Mutating a minibinder against the methyltransferase RsmD

The target was the 16S rRNA (guanine(966)-N(2))-methyltransferase RsmD from Katanobacteria.

Target sequence: MELRISGGIFKNKKIKVPESAKPVRDRVKLAIFSIIGEKIASAQCLDLFAGSGNLGLEALSRGALSCTFVDNDYYAIKAIKDNIENVNLENSENINTIKDESVKFISSQEKTFDIIFIDAPYDLPIKHIFKVLPEIMTNESIIVYFHGFKKGVNAESENKLLKIYDSRKYGITQVDFIKLSLLDI

Starting binder: SERAIRVMREDMEVVIQQLSGQMTPEQIAEARRAAAEYVERYARGEGTFEETIVAFIKHVRAIAAR

Computed backbone of the complex, before any changes:
Amino acid sequence: MELRISGGIFKNKKIKVPESAKPVRDRVKLAIFSIIGEKIASAQCLDLFAGSGNLGLEALSRGALSCTFVDNDYYAIKAIKDNIENVNLENSENINTIKDESVKFISSQEKTFDIIFIDAPYDLPIKHIFKVLPEIMTNESIIVYFHGFKKGVNAESENKLLKIYDSRKYGITQVDFIKLSLLDI
Amino acid sequence: SERAIRVMREDMEVVIQQLSGQMTPEQIAEARRAAAEYVERYARGEGTFEETIVAFIKHVRAIAAR
């Protein structure tokens, strides 16, 4: 399986994909980063079910300041580290690669994030992360949530502080853009 | 956790600032005192992060509506 960074300063660098990961197609990735636009510049990013690190690496290539990659799978973490090395970022203080379960990570770390990518396996039950996500967000933060069309978790149903402000369909993939909603309550 | 408390305070200040144009200085001070009380309840384990912020937002709107 051959996956590449699609834009930015690392465009066309190969991404090693572990057997456990099913990264989004290039068409979807290109569309999503076009919508994110200039918000990526100097952003502190979280790739919460990172897999190969496809989304977090794309963010770094396009000018993100930092990325934390989280995955619970050993082979995913190894692939992420190899992919970071392939773009010469292995010694960057702005990159963290963490083997952890998502809720445990959220509860134990000290940072907030500007852009949070969620591209979990569609059969993994993840609705409980939406209960805690506001704890690592600011009023400027966004979540980019990838799930199956007409499937997945409705973030607004799980937490009154979360609002889906845009939603896009790309074949069988749906992507929700989510923010804090402090003043619509 | 201490991070969640810090984030909660920041969110509460966003709410106060956005509503400040509708409040007197005394009402703003009252809202800040309420924020401190809600944070203390949360720190003691009373309610979730979500429940605490939602309750605070409703309280500030009531202050501002007077």

Nothing was measured in the lab, so every structure and outcome here is a computed prediction.

The first variant was Gln18Lys, in the binder's first helix, where the glutamine lay against the target's Leu183. The predicted verdict was strongly detrimental. No reliable binding pose emerged, so no contacts could explain the loss.

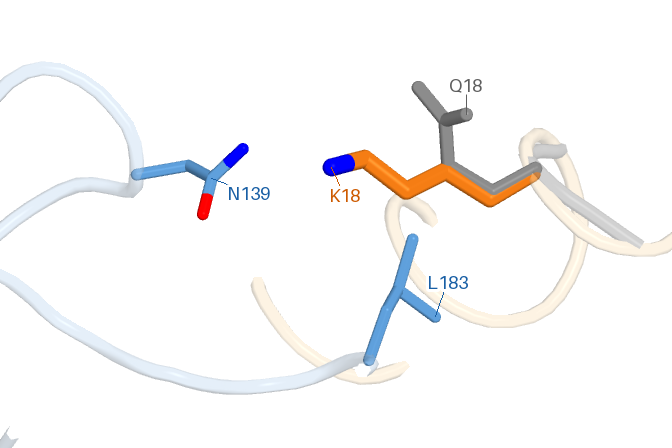
Gln18Lys laid onto the baseline pose near target Asn139 and Leu183, with the old side chain gray, the new one orange and target residues blue. Dashes in these pictures mark polar contacts in a single prediction; some don't hold up in repeat predictions, and the text doesn't count them.

Glu50Asp and Arg61Phe came together in the third helix. Glu50 had touched target Asn159 and Leu161 and hydrogen-bonded to the Lys160 backbone, while Arg61 bonded to the backbone of target Leu183 and Ile185. The pair probably impaired binding severely, and its placement was uncertain. Aspartate has less reach and phenylalanine's ring cannot donate hydrogen bonds, so either could have been responsible.

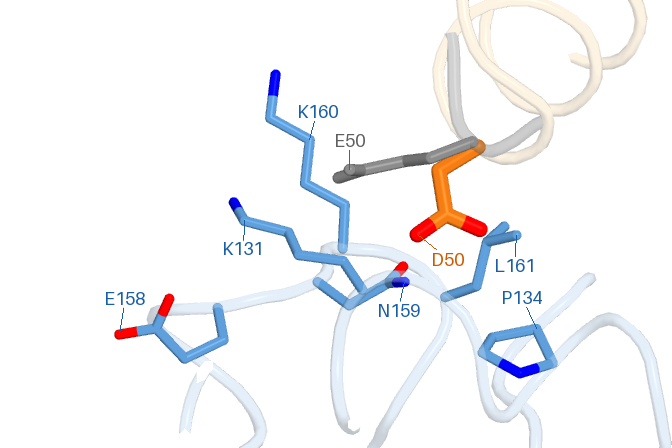
Glu50Asp laid onto the baseline pose near target Asn159, Lys160 and Leu161.

Arg61Lys changed that same hydrogen-bond donor on its own. The computed call was better, and this became the baseline. Lysine kept both backbone bonds, to target Leu183 and Ile185. Its amine evidently suited the site, though the unchanged contacts did not explain the gain.

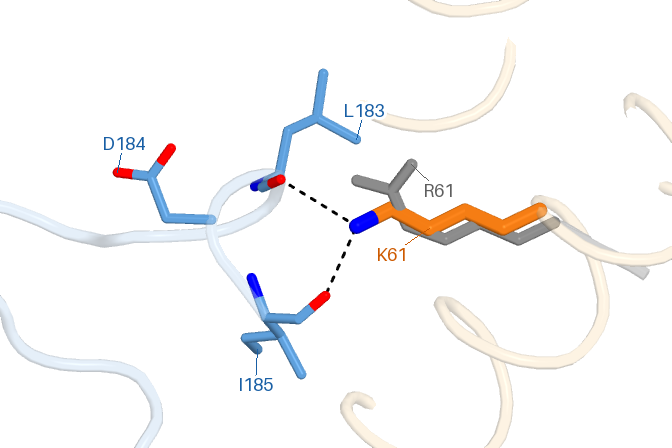
Arg61Lys beside target Leu183, Asp184 and Ile185.

Gln18Lys, at the contact with target Leu183, returned with Ile28Gln, at a second-helix position with no steady target contact. The prediction was an improved binder, and both were kept. Lys18 rested on Leu183, and Gln28 stayed clear of the target. Lysine's earlier failure therefore seemed to depend on context, but positions 28 and 61 both differed now, and neither mutation could take the credit.

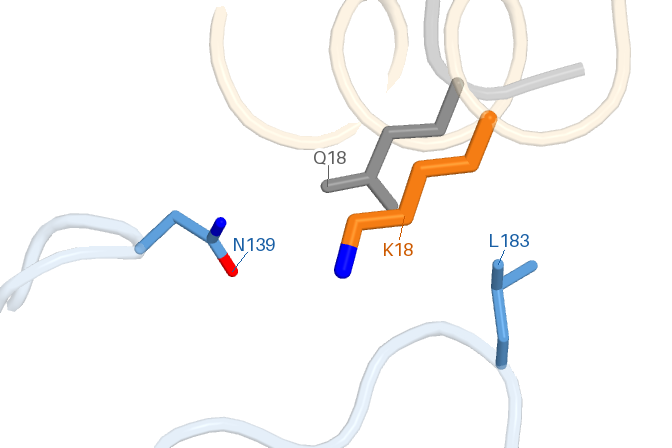
Gln18Lys near target Asn139 and Leu183.

Ile53Leu and Ile57Phe altered third-helix residues that sat against target Leu161 and Leu182, respectively. Applied to the baseline, they were predicted to be very detrimental. No dependable pose remained. Both replacements were hydrophobic, so shape or bulk was the likelier problem.

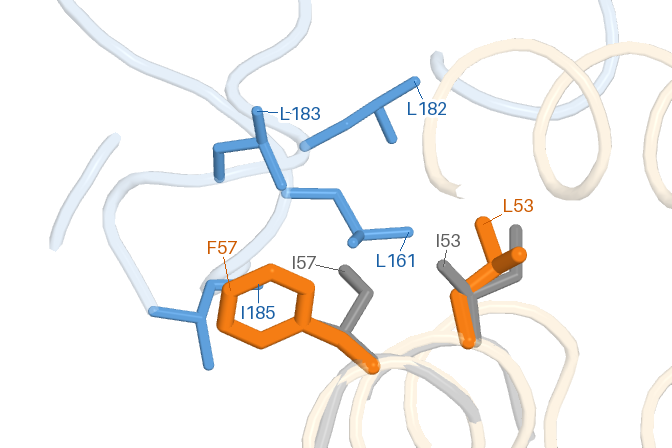
Ile53Leu and Ile57Phe laid onto the baseline pose near target Leu161, Leu182, Leu183 and Ile185.

Val7Leu enlarged a first-helix residue that grazed target Thr112, Pro134, Glu135 and Met137, while Lys61Trp replaced the donor to the target's Leu183 and Ile185 backbone. The modelled verdict was heavily detrimental, with no convincing pose. A ring at position 61 had now featured in two losses, though never alone.

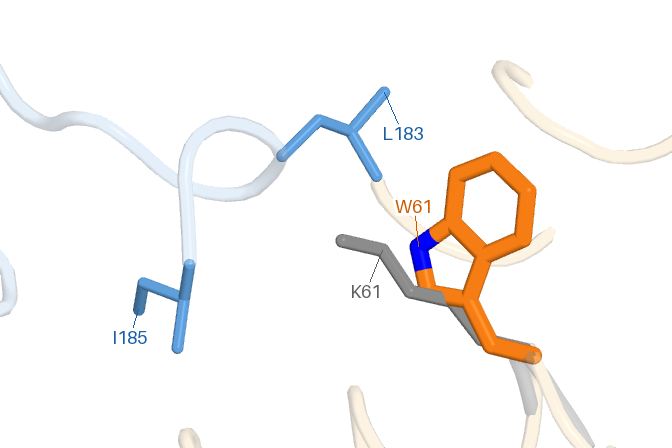
Lys61Trp laid onto the baseline pose near target Leu183 and Ile185.

Ala4Ile and Ile53Met changed a first-helix alanine that just brushed target Glu135 and the isoleucine on target Leu161. Together they probably impaired binding. Ile4 pressed against Glu135, Met53 kept Leu161, and binder Ile57 gained target Ile185. However, binder Arg3 lost its packing on Glu135, and binder Arg6 its bond to the target's Glu110 backbone. The larger Ile4 may have displaced these arginines, but it was not tested separately.

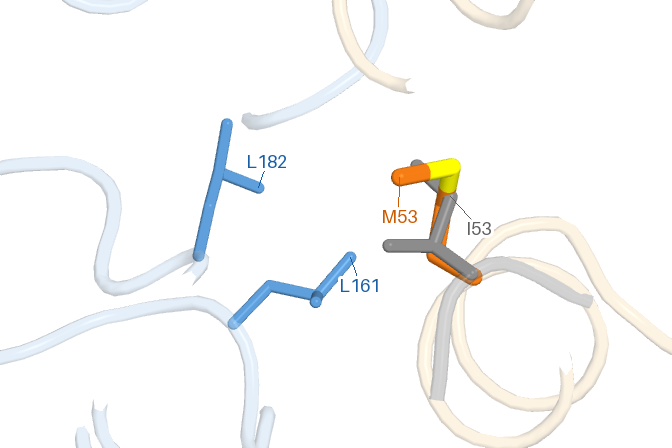
Ile53Met beside target Leu161 and Leu182.

Phe49Arg replaced the third-helix ring that lay across target Pro134, Glu135 and Leu161. The computed call was far worse. Arginine still touched Pro134 and Leu161 and made hydrogen bonds with Pro134, Glu135 and Met137, while binder Tyr42 also bonded to Glu135. But binder Arg3 lost its bond to the target's Ile106 backbone and its packing on Glu135, and Arg6 again lost its bond. New polar contacts apparently could not replace a ring covering a largely nonpolar patch.

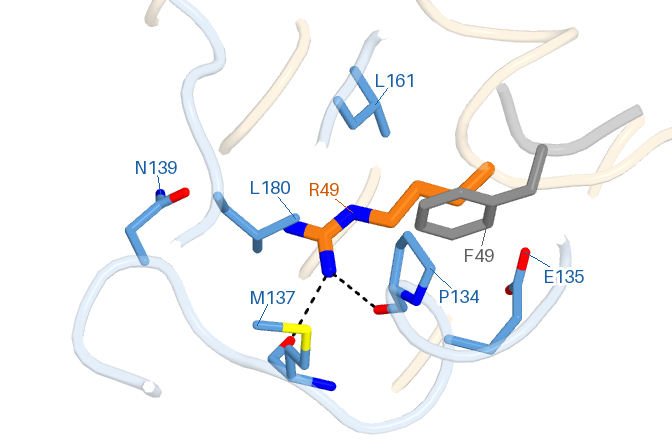
Phe49Arg among target Pro134, Glu135, Met137 and Leu161.

Arg6His changed the first-helix residue that hydrogen-bonded to the target's Glu110 backbone. The prediction was a badly impaired binder, with no trustworthy pose. Histidine, shorter and mostly uncharged, presumably could not take over that bond.

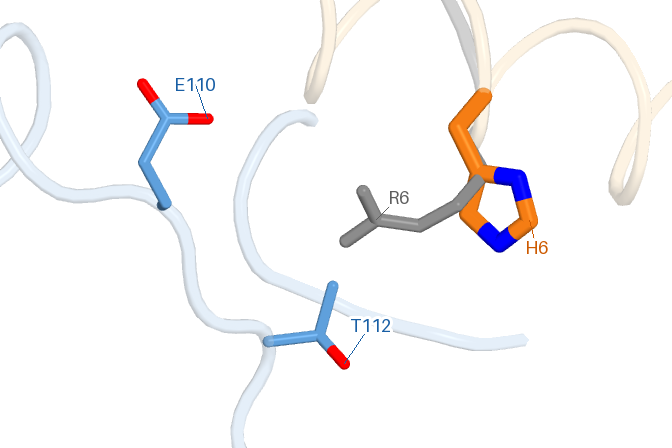
Arg6His laid onto the baseline pose near target Glu110 and Thr112.

Val54Tyr altered a third-helix residue nestled against target Lys160 and Ile185. It was predicted to be highly detrimental to binding. The complex could not be placed reliably, perhaps because the ring was too large for the valine's space.

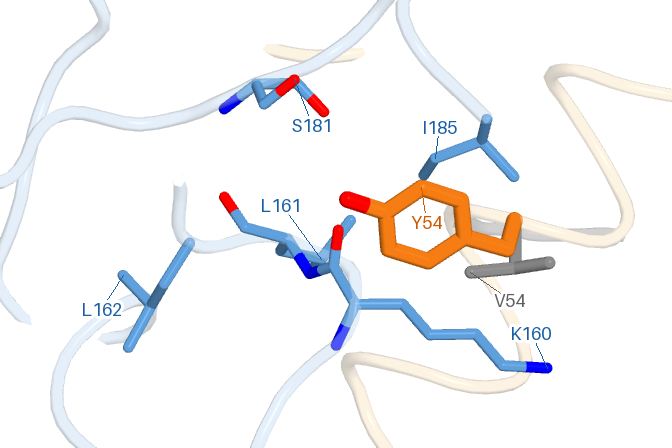
Val54Tyr laid onto the baseline pose near target Lys160, Leu161 and Ile185.

Glu50Met replaced the glutamate that touched target Asn159 and Leu161 and bonded to the Lys160 backbone. The modelled verdict was detrimental. Methionine lay against all three, and binder Ile57 gained target Ile185, but the hydrogen bond was gone. Extra packing seemed a poor substitute for the carboxylate.

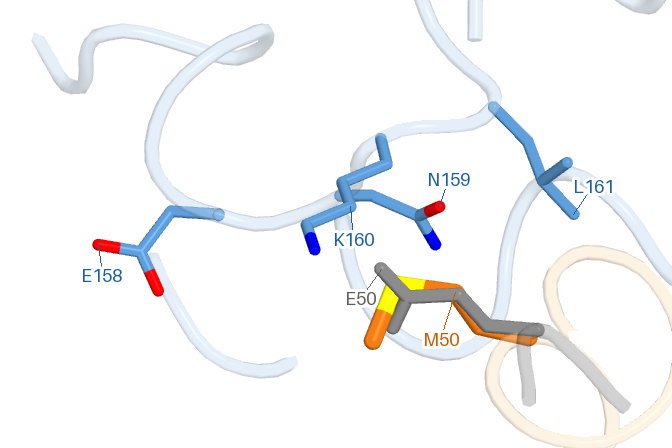
Glu50Met beside target Asn159, Lys160 and Leu161.

Arg66Gln changed the binder's last residue, which had no steady contact with the target. It probably impaired binding greatly, leaving no credible pose. The contacts offered no explanation, a reason for caution in interpreting the other lost poses too.

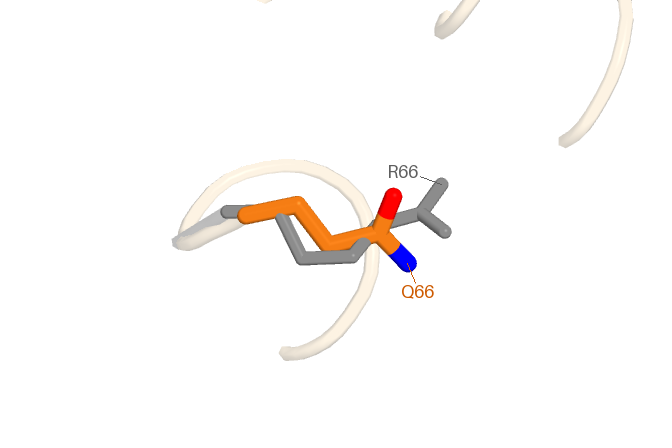
Arg66Gln laid onto the baseline pose, with no target residue close enough to draw.

Asp11Gln changed a first-helix residue that leaned on target Leu182. The computed call was better, making this the new baseline. Glutamine kept Leu182, added target Leu180, and hydrogen-bonded to the backbone of target Pro134 and Met137. A longer, neutral side chain likely sat more comfortably among leucines, and its amide could donate bonds that aspartate could not.

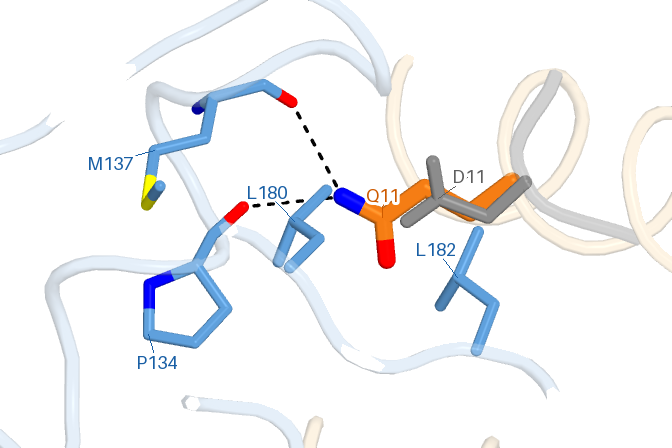
Asp11Gln among target Pro134, Met137, Leu180 and Leu182.

Met23Leu fell in a binder loop with no persistent target contact. The prediction was a roughly equivalent binder, so methionine stayed. Leucine made no steady contact either, consistent with a conservative change away from the interface.

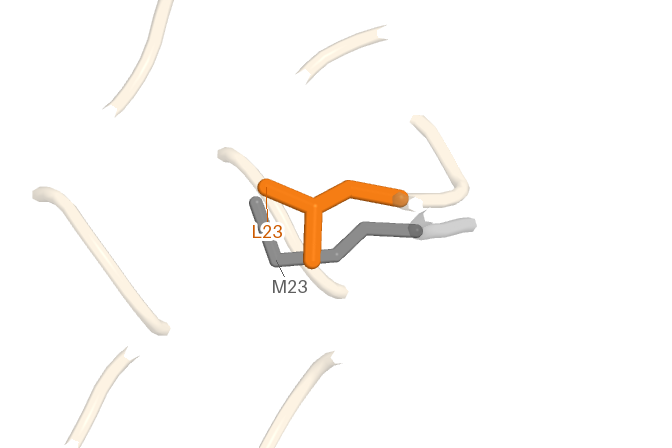
Met23Leu, with no target residue close enough to draw.

Val7Lys and Val54Gln replaced the valine against target Glu135 and the one against target Lys160 and Ile185. They were predicted to be very detrimental, and gave no reliable pose. Lysine might have paired with Glu135, but longer polar side chains may have fitted poorly at either site.

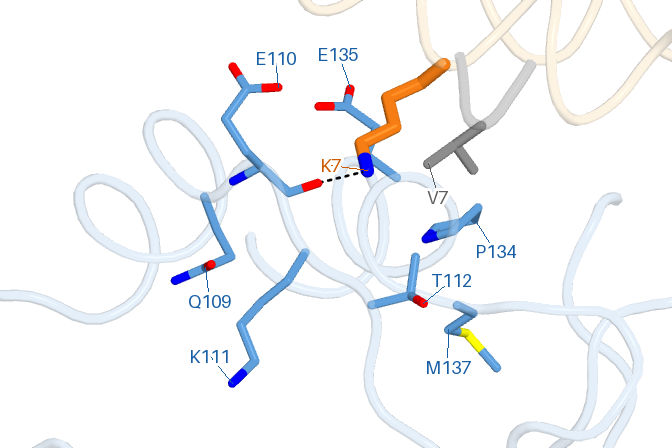
Val7Lys near target Glu110, Thr112, Pro134 and Glu135.

Ile57Val shortened the residue resting on target Leu182. The modelled verdict was essentially inconsequential, and isoleucine was retained. Valine touched target Ile185 instead, and binder Val14 lost Leu182. The site appeared to tolerate a smaller branched side chain.

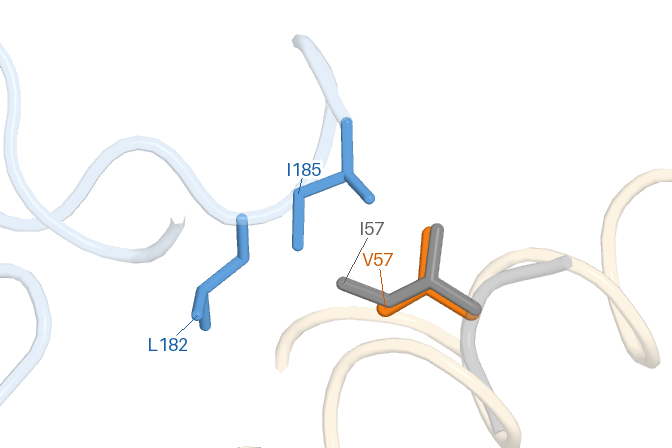
Ile57Val beside target Leu182 and Ile185.

Lys61Gln changed the residue bonded to the backbone of target Leu183 and Ile185. It probably made little difference to binding, and lysine stayed. Glutamine lost both bonds and only skimmed Leu183, suggesting that they were dispensable in this baseline. The losses with rings here may thus have come from bulk or from the accompanying mutations.

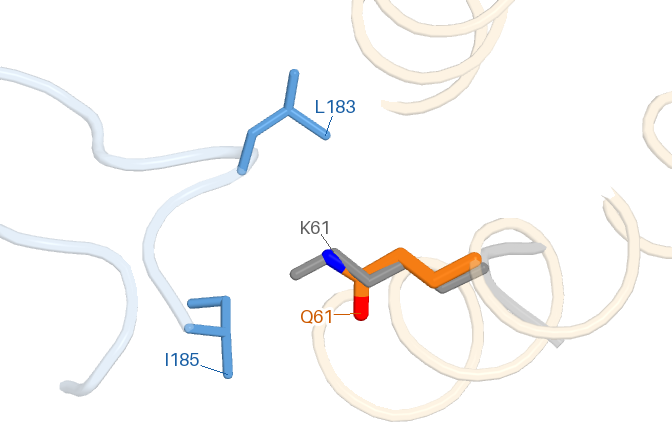
Lys61Gln near target Leu183 and Ile185.

Val14Tyr and Ile53Val changed a first-helix valine touching target Asn139 and Leu182 and the isoleucine on target Leu161. The computed call was better, and both were kept. Tyr14 lay against Asn139 and target Leu183, Val53 held Leu161, and binder Val54 now reached it too. Binder Gln11 lost its bond to target Met137, and binder Leu19 lost contact with Leu183. The ring may have covered more surface while the smaller valine let the third helix settle, but their contributions were not separated.

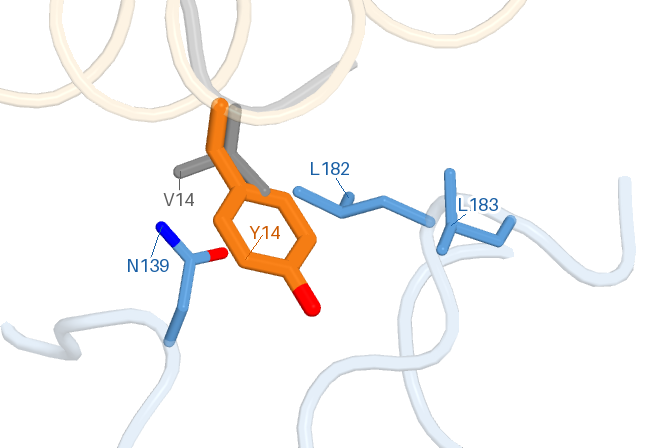
Val14Tyr beside target Asn139, Leu182 and Leu183.

That variant was the best overall, carrying Asp11Gln, Val14Tyr, Gln18Lys, Ile28Gln, Ile53Val and Arg61Lys. It was predicted to bind far better than the start, with a confidently modelled interface.

Final binder: SERAIRVMREQMEYVIQKLSGQMTPEQQAEARRAAAEYVERYARGEGTFEETVVAFIKHVKAIAAR

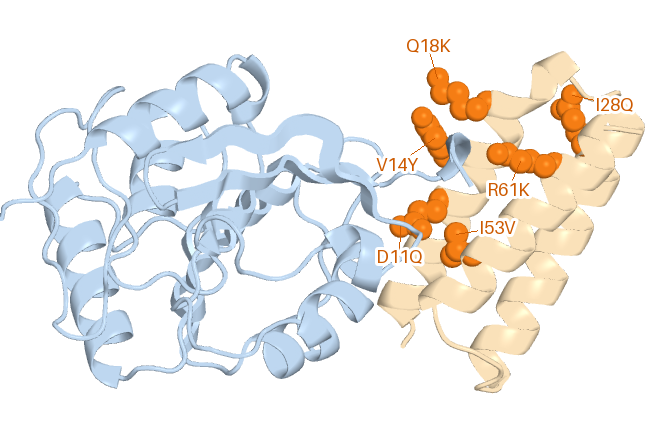
The final complex, with the target pale blue, the binder pale orange and side chains that differ from the start as orange spheres.

On the binder's first helix, the predictions favored a long, positive donor at position 6 for the target's Glu110 backbone. Binder Arg3, never mutated, formed a salt bridge with target Glu135 and bonded to the backbone of target Ile106, Gln109 and Glu135. They also favored a neutral amide at position 11, reaching the target's Pro134 backbone beside Leu180 and Leu182. Binder Tyr14 and Lys18 suited target Leu183, though each succeeded only in a pair.

On the third helix, they favored phenylalanine at 49 over target Pro134 and Leu161, glutamate at 50 for the target's Lys160 backbone, and compact, branched hydrophobic residues at 53, 54 and 57 against target Leu161, Leu182 and Ile185. Position 61 preferred lysine to arginine and tolerated glutamine. The predictions argued against arginine at 49, histidine at 6, methionine at 50, tyrosine at 54 and, for unexplained reasons, glutamine at 66. On the weaker evidence of paired mutations, they also discouraged larger residues at 4 and 7 and rings at 57 and 61.